Designing a minibinder for a DUF4859 domain

The target is a DUF4859 domain-containing protein from Prevotellaceae, and the sequence here may be a single domain of it. Its binding site is a surface of strands and adjoining loops, rich in aromatic side chains. The binder, 94 residues long, meets it with helix 2, helix 3 and the loop between them.

Target sequence: MIADVRRAVAVASYVMVTNRVASSVFDFTNGGYHPMSVSHTGNFLSVYDYQRSNYLSGYLPNLFDYSTASYVNMMMSGNTINGFDYHTATYFSVTVNAGNVTIFDYQMAQYYMYSVN

Starting design: NQEEDRRRDVRIMNRFIRELEELLEEAEGMSAEEAIRRIREYVRRVVRFERRLHDRLVEQGLEETEELLAFIERHNELFQKFARRVLELKRREQ

Co-folded model of the target and the binder:
């Protein structure tokens, strides 16, 4: 996943697991806050990234990233999400513990850490 | 009326499912690049429909229908199969 998509996925994962709203994400890898807006009605989830002026949204488990014009599949089981990024054709996995989100991105073979608020 | 909208939405959902089923069959003979191009074209159209449907349900204060829930489930099943096919195609091309 590109970094901008990965941050939006962190926010989406938090909302999916906790059913809480969010207004920002802190990216520990890049050391910055990114303001976000979410809505979650029924199975429809929408994450707006104010800095990109772009959405990650759709009927779960398939969200569309408007910047890459590609789906991101996100299948939740408990506090984990198994995903597939169609833009890169690679898997990722997410673990959500309260406001702490960890993503393993198979494209990058690396863990990414976030705090969602 | 709401019942006419519901029946129209069902027809559209069924058309998208048939199209995706056909695409999955056709993908067996495609390169990974062509399969990705084809699914992106499909996704742009279904996303536009899903956004319009969602906005209408919210505006009207309506719940998601049994048909929409079935569509979401079947659509995801087919996408999972397509994702596995894309990965298989990429491995053959390495």
């Amino acid at each position: 996943m590109i970094a901008d998509v990965r941050r939006a996925v962190a926010v989406a994962s938090y909302v999916m697991v906790t059913n809480r709203v969010a207004s920002s994400v802190f990216d520990f890898t890049n050391g910055g806050y990114h303001p976000m807006s979410v809505s979650h009605t029924g199975n429809f989830l929408s994450v707006y990234d104010y800095q990109r002026s772009n959405y990650l949204s759709g009927y779960l488990p398939n969200l569309f990233d408007y910047s890459t014009a590609s789906y991101v599949n996100m299948m939740m089981s408990g506090n984990t999400i198994n995903g597939f990024d169609y833009h890169t054709a690679t898997y990722f996995s997410v673990t959500v513990n309260a406001g702490n989100v960890t993503i393993f991105d198979y494209q990058m073979a690396q863990y990414y850490m976030y705090s969602v608020n | 009326n709401q019942e006419e909208d519901r029946r129209r939405d069902v027809r559209i959902m069924n058309r998208f499912i048939r199209e995706l089923e056909e695409l999955l069959e056709e993908a067996e003979g495609m390169s990974a690049e062509e399969a990705i191009r084809r699914i992106r074209e499909y996704v742009r159209r279904v996303v536009r429909f899903e956004r319009r449907l969602h906005d209408r349900l919210v505006e009207q204060g309506l719940e998601e229908t049994e048909e929409l829930l079935a569509f979401i489930e079947r659509h995801n099943e087919l996408f999972q199969k397509f994702a596995r096919r894309v990965l298989e195609l990429k491995r053959r091309e390495q």

All structures and effects on binding below come from computation, not experiment. Each round makes one or more replacements in the baseline, the best binder so far, and is compared with it.

1. Q: Binder Ile39, in helix 2, only grazes target Tyr86. What does I39L do? A: The modelled interface improves greatly, and I39L enters the baseline. Leu39 packs against Tyr86, probably because its branch lies farther from the backbone and reaches the ring more easily. Elsewhere, binder Arg40 gains contact with target Ala69, while binder His75 loses its packing with target Tyr71.

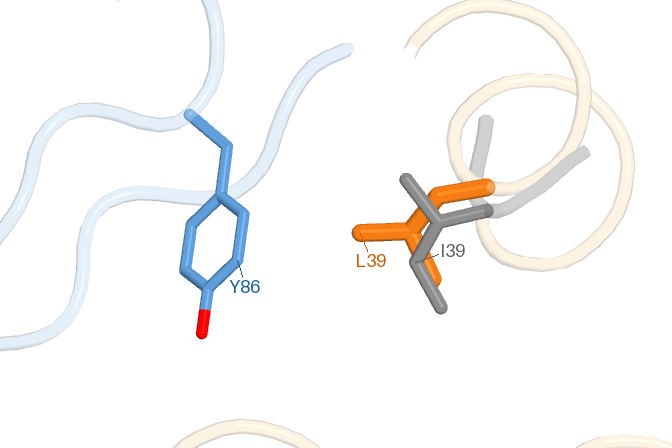
I39L beside target Tyr86, with the old side chain in gray, the new in orange and the target in blue. In every panel, a dashed line is a polar contact in that particular model; some don't hold up in repeat predictions, and the text doesn't count them.

2. Q: Binder Asn76, in helix 3, rests on target Pro61 and hydrogen-bonds to target Asn62 and Asn73. How does N76M fare? A: Predicted affinity decreases sharply, and the binder cannot be placed reliably. Methionine lacks the amide that makes those bonds, a likely cause.

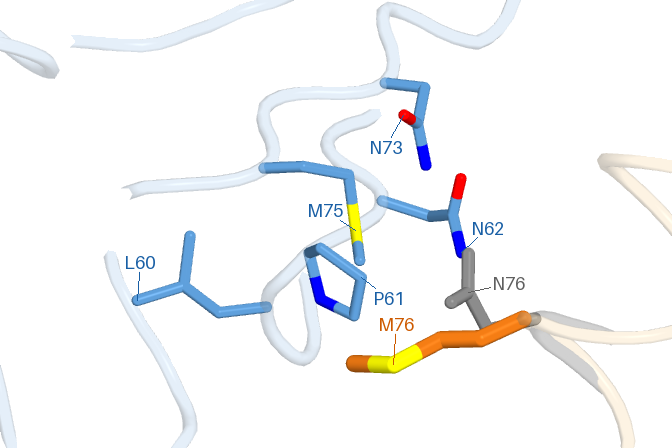
N76M among target Leu60, Pro61, Asn62, Asn73 and Met75.

3. Q: Farther along helix 3, binder Ala83 sits against target Phe84 and Tyr86. What follows from A83M? A: The modelled interaction gets weaker. Met83 keeps only Tyr86, and other contacts go too, including that of binder Leu87 with target Tyr91. The longer side chain may hold the helix away from the surface.

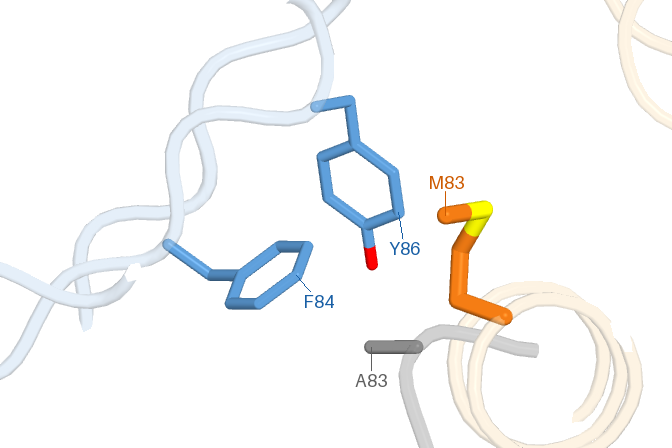
A83M next to target Phe84 and Tyr86.

4. Q: Binder Leu57, in helix 2, brushes target Tyr59. Does L57I make a difference? A: Predicted binding is reduced. Ile57 touches Tyr59 just as lightly, and binder His75 regains target Tyr71, so the contacts do not explain the decline.

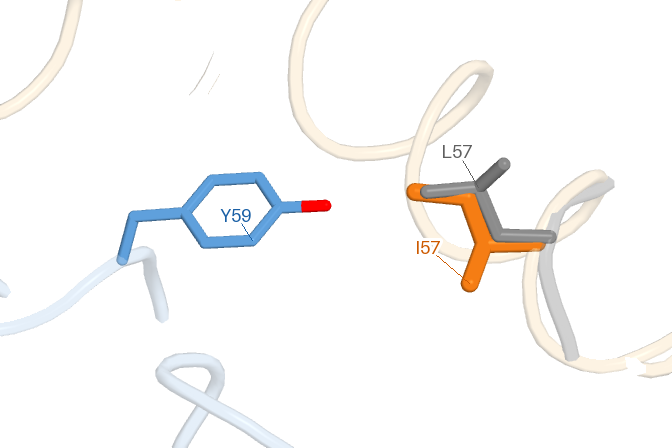
L57I near target Tyr59.

5. Q: Binder Arg51, in helix 2, makes faint contact with target Tyr66. What is the effect of R51I? A: Predicted binding is essentially unchanged, and the replacement is not kept. Ile51 skims target Phe44 and Tyr66, suggesting that neither side chain contributes much in this setting.

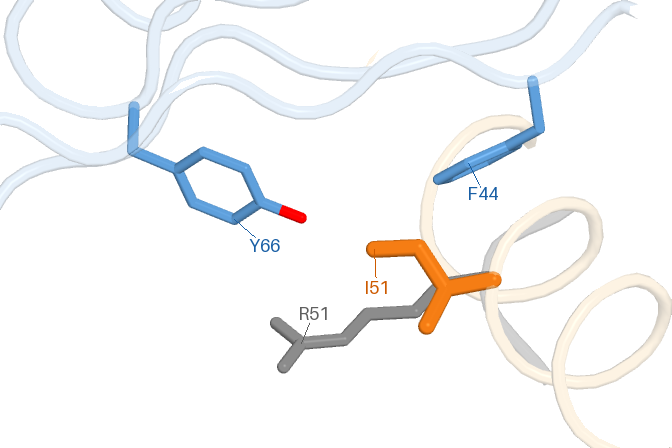
R51I with target Phe44 and Tyr66.

6. Q: Binder Leu68, in helix 3, lies against target Tyr59. What happens with L68Y? A: The modelled interface deteriorates badly, leaving no dependable arrangement of the two proteins. A rigid, polar-tipped ring may not fit the space that leucine fills.

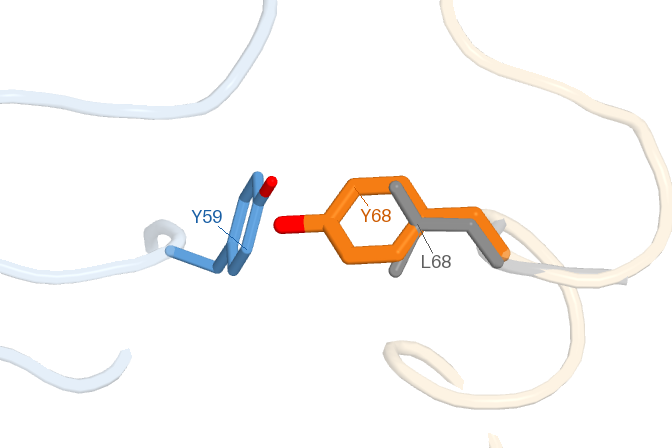
L68Y alongside target Tyr59.

7. Q: Binder Ile36 (helix 2) grazes target Tyr86 and Ala89. Binder Arg40 (helix 2) contacts target Ala69 and hydrogen-bonds to Ser70. Binder Phe79 (helix 3) packs against target Tyr71 and Tyr86, with a backbone hydrogen bond to the latter. What does I36W/R40V/F79Y bring? A: Predicted affinity decreases steeply. Trp36 brushes target Thr68, Ala69 and Ser70. Val40 and Tyr79 keep their packing partners but lose the hydrogen bonds, and binder Leu39 comes off Tyr86. These losses may explain the drop, but no single replacement can be blamed.

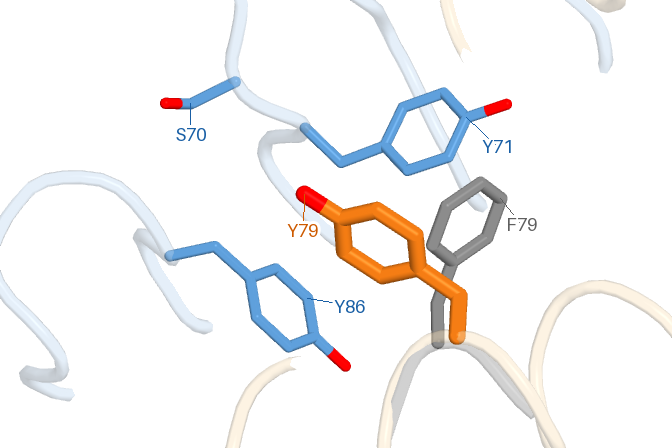
F79Y with target Ser70, Tyr71 and Tyr86.

8. Q: In the binder's loop, Glu64 lies against target Gly42 and Asn43, hydrogen-bonding to the latter's backbone and side chain. Binder Asn76 bonds to target Asn62 and Asn73, and binder Ala83 meets target Phe84 and Tyr86. How does E64H/N76W/A83R compare? A: The modelled interaction gets much weaker, with no trustworthy structure of the complex. Lost hydrogen bonds and added bulk are both plausible causes, which this round cannot separate.

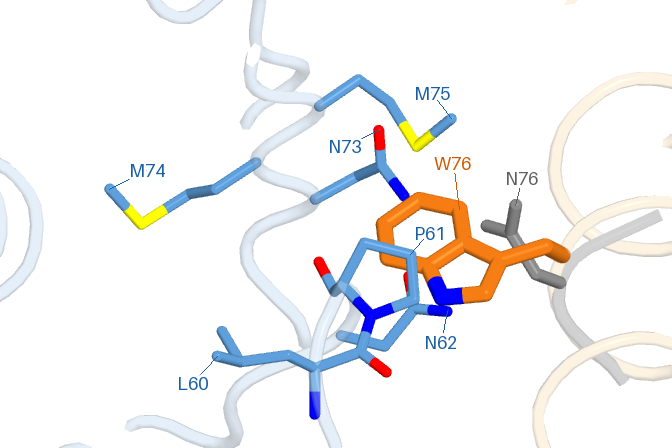
N76W amid target Leu60, Pro61, Asn62, Asn73, Met74 and Met75.

9. Q: Binder Val47, in helix 2, nestles against target Phe64 and Tyr71. What comes of V47L? A: It is predicted to diminish binding greatly. Leu47 keeps Phe64 but trades Tyr71 for target Tyr66. Its extra carbon may be hard to accommodate among these rings.

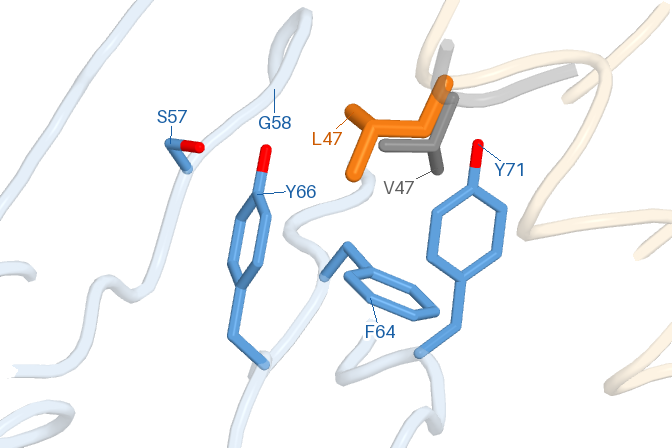
V47L among target Ser57, Gly58, Phe64, Tyr66 and Tyr71.

10. Q: Binder Ile72, in helix 3, rests on target Tyr59. What about I72V? A: Predicted affinity decreases. Val72 still meets Tyr59 but, being a methyl group shorter, probably covers less of it. A hydrogen bond from binder Gln80 to target Asn73 also disappears.

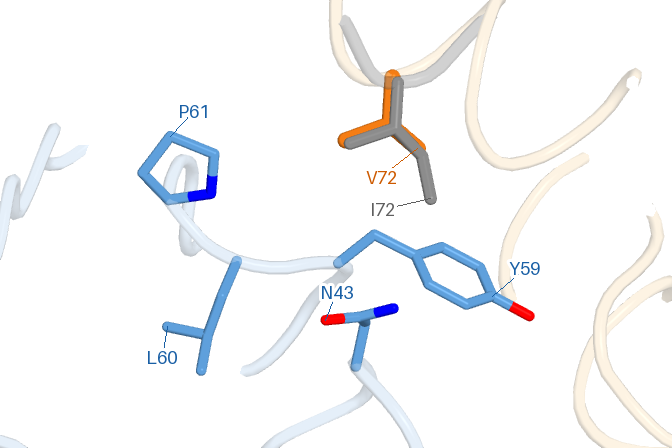
I72V near target Asn43, Tyr59, Leu60 and Pro61.

11. Q: Binder Ala83 presents its methyl group to target Phe84 and Tyr86. How does A83V turn out? A: The modelled interface deteriorates severely, and the binder's position becomes uncertain. Together with the methionine result, this suggests there is little room for more than alanine.

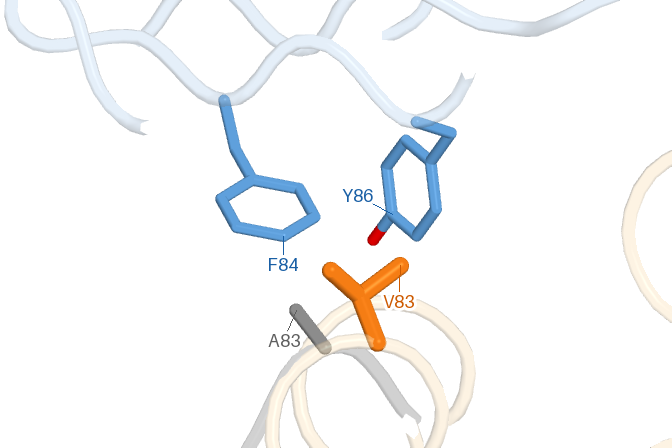
A83V beside target Phe84 and Tyr86.

12. Q: Binder Phe79 sets its ring against target Tyr71 and Tyr86. What does F79L do? A: The modelled interaction gets stronger, and F79L joins I39L in the baseline. Leu79 packs against target Asn62 and Tyr71 and keeps the backbone hydrogen bond to Tyr86. Binder His75 returns to Tyr71, although binder Gln80 loses its bond to target Asn73. The smaller side chain may let helix 3 settle more snugly.

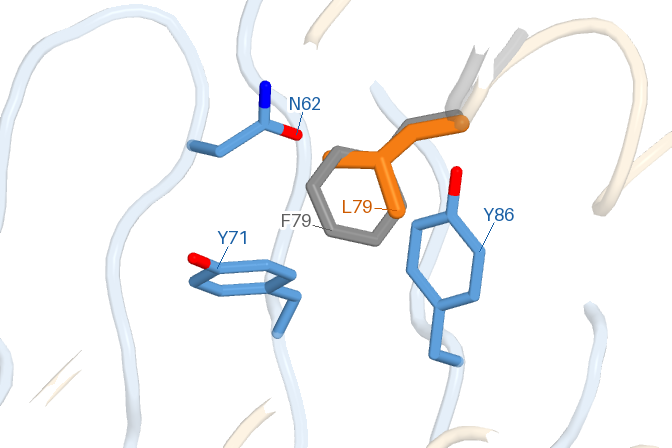
F79L with target Asn62, Tyr71 and Tyr86.

13. Q: Binder Glu50, in helix 2, lies along target Tyr59. What results from E50Y? A: Predicted binding is greatly reduced. The binder sits differently, with Tyr50 contacting target Tyr71 and Tyr86 and hydrogen-bonding to the latter. Perhaps the original arrangement cannot accommodate the ring near Tyr59.

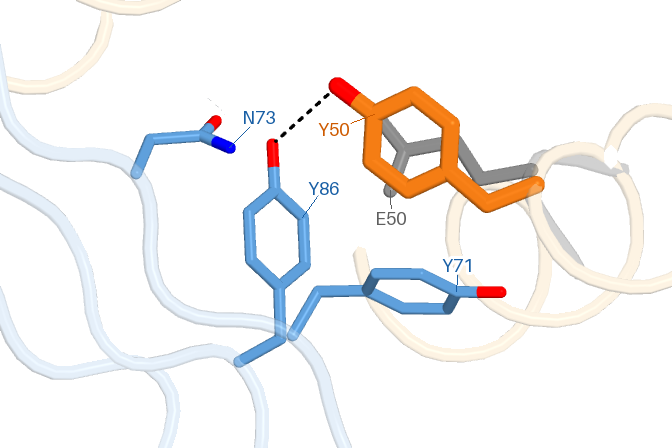
E50Y with target Tyr71, Asn73 and Tyr86.

14. Q: Binder Asn76 still touches target Pro61 and bonds to target Asn62 and Asn73. What is the effect of N76A? A: Predicted affinity decreases drastically, and no reliable placement emerges. Since small alanine and long methionine both fare poorly, the missing amide is a likelier cause than size.

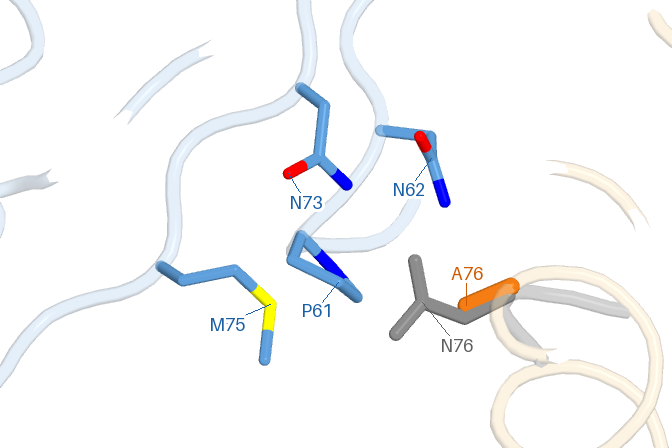
N76A near target Pro61, Asn62, Asn73 and Met75.

15. Q: Binder Glu64 contacts target Gly42 and hydrogen-bonds to Asn43 in the same target loop. What happens with E64K? A: The modelled interaction gets far weaker, and the complex has no well-defined geometry. Lysine reverses the charge and cannot accept hydrogen bonds as a carboxylate does, so the link between the loops probably breaks.

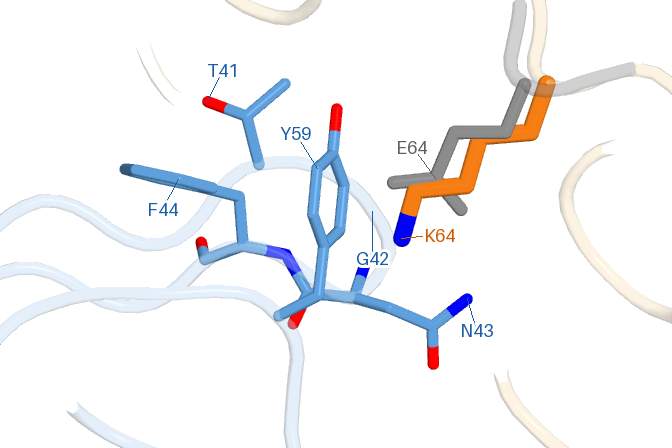
E64K among target Thr41, Gly42, Asn43, Phe44 and Tyr59.

16. Q: Along helix 2, binder Ile36 skims target Tyr86 and Ala89, binder Val43 presses on target Phe64 and Tyr71, and binder Arg51 grazes target Tyr66. How does I36L/V43G/R51I fare? A: The set is predicted to boost binding and is kept. Leu36 only brushes Tyr86, and Gly43 hardly reaches Phe64 and Tyr71, but Ile51 packs against target Phe44. Tyr71 gains binder Leu39 while losing binder Val47, and binder Arg44 now meets target Phe64 and Ala69. Removing the valine side chain may let the helix move closer. However, R51I alone is neutral on an earlier baseline and the other two are not tested separately, so credit belongs to the combination.

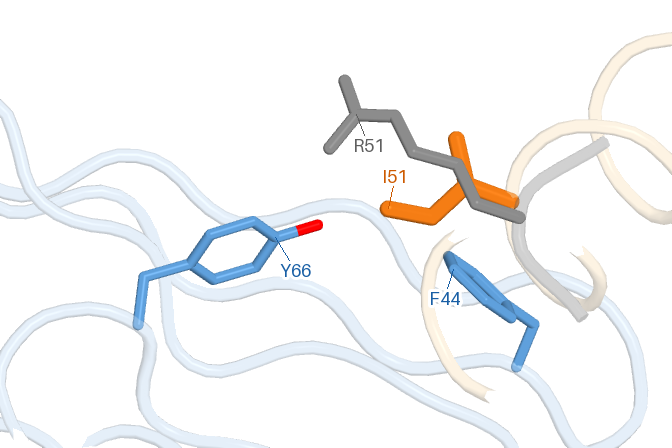
R51I beside target Phe44 and Tyr66.

The best design overall carries I36L/I39L/V43G/R51I/F79L. Its interface is modelled with confidence, and predicted binding is greatly improved over the start.

Final design: NQEEDRRRDVRIMNRFIRELEELLEEAEGMSAEEALRRLREYGRRVVRFEIRLHDRLVEQGLEETEELLAFIERHNELLQKFARRVLELKRREQ

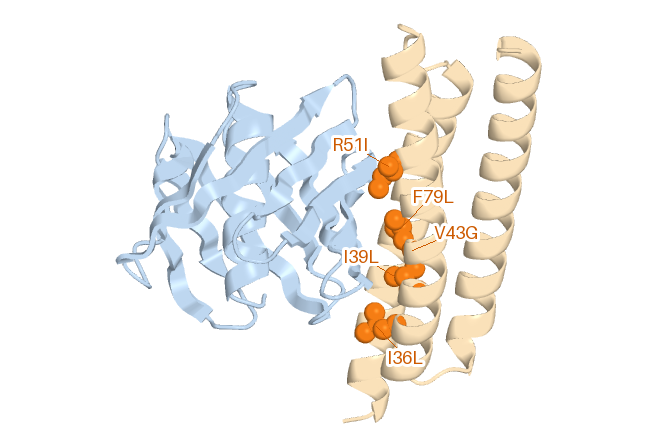
The whole final complex, with the target in pale blue, the binder in pale orange and side chains that differ from the start as orange spheres.

What does this target want from a binder? The predictions favor closely fitted aliphatic side chains over its aromatic surface, supported by polar anchors. Those anchors are binder Glu64, whose carboxylate bonds to target Asn43, and binder Asn76, whose amide bonds to target Asn62 and Asn73.

Around them, the favored binder places Leu39 and Leu79 by target Tyr71 and Tyr86, Val47 on target Phe64, and Glu50, Leu68 and Ile72 on target Tyr59. Binder position 83 does best as a small alanine against target Phe84 and Tyr86, while binder Leu36, Gly43 and Ile51 are favored as a group. Binder His54, His75, Leu87 and Lys90 also make contact, though no round varies them.

The predictions argue against replacing either anchor, enlarging binder positions 47 or 83, shortening Ile72, swapping Leu57 for isoleucine, or putting tyrosine at positions 50 or 68. On this surface, fit appears to matter more than added bulk.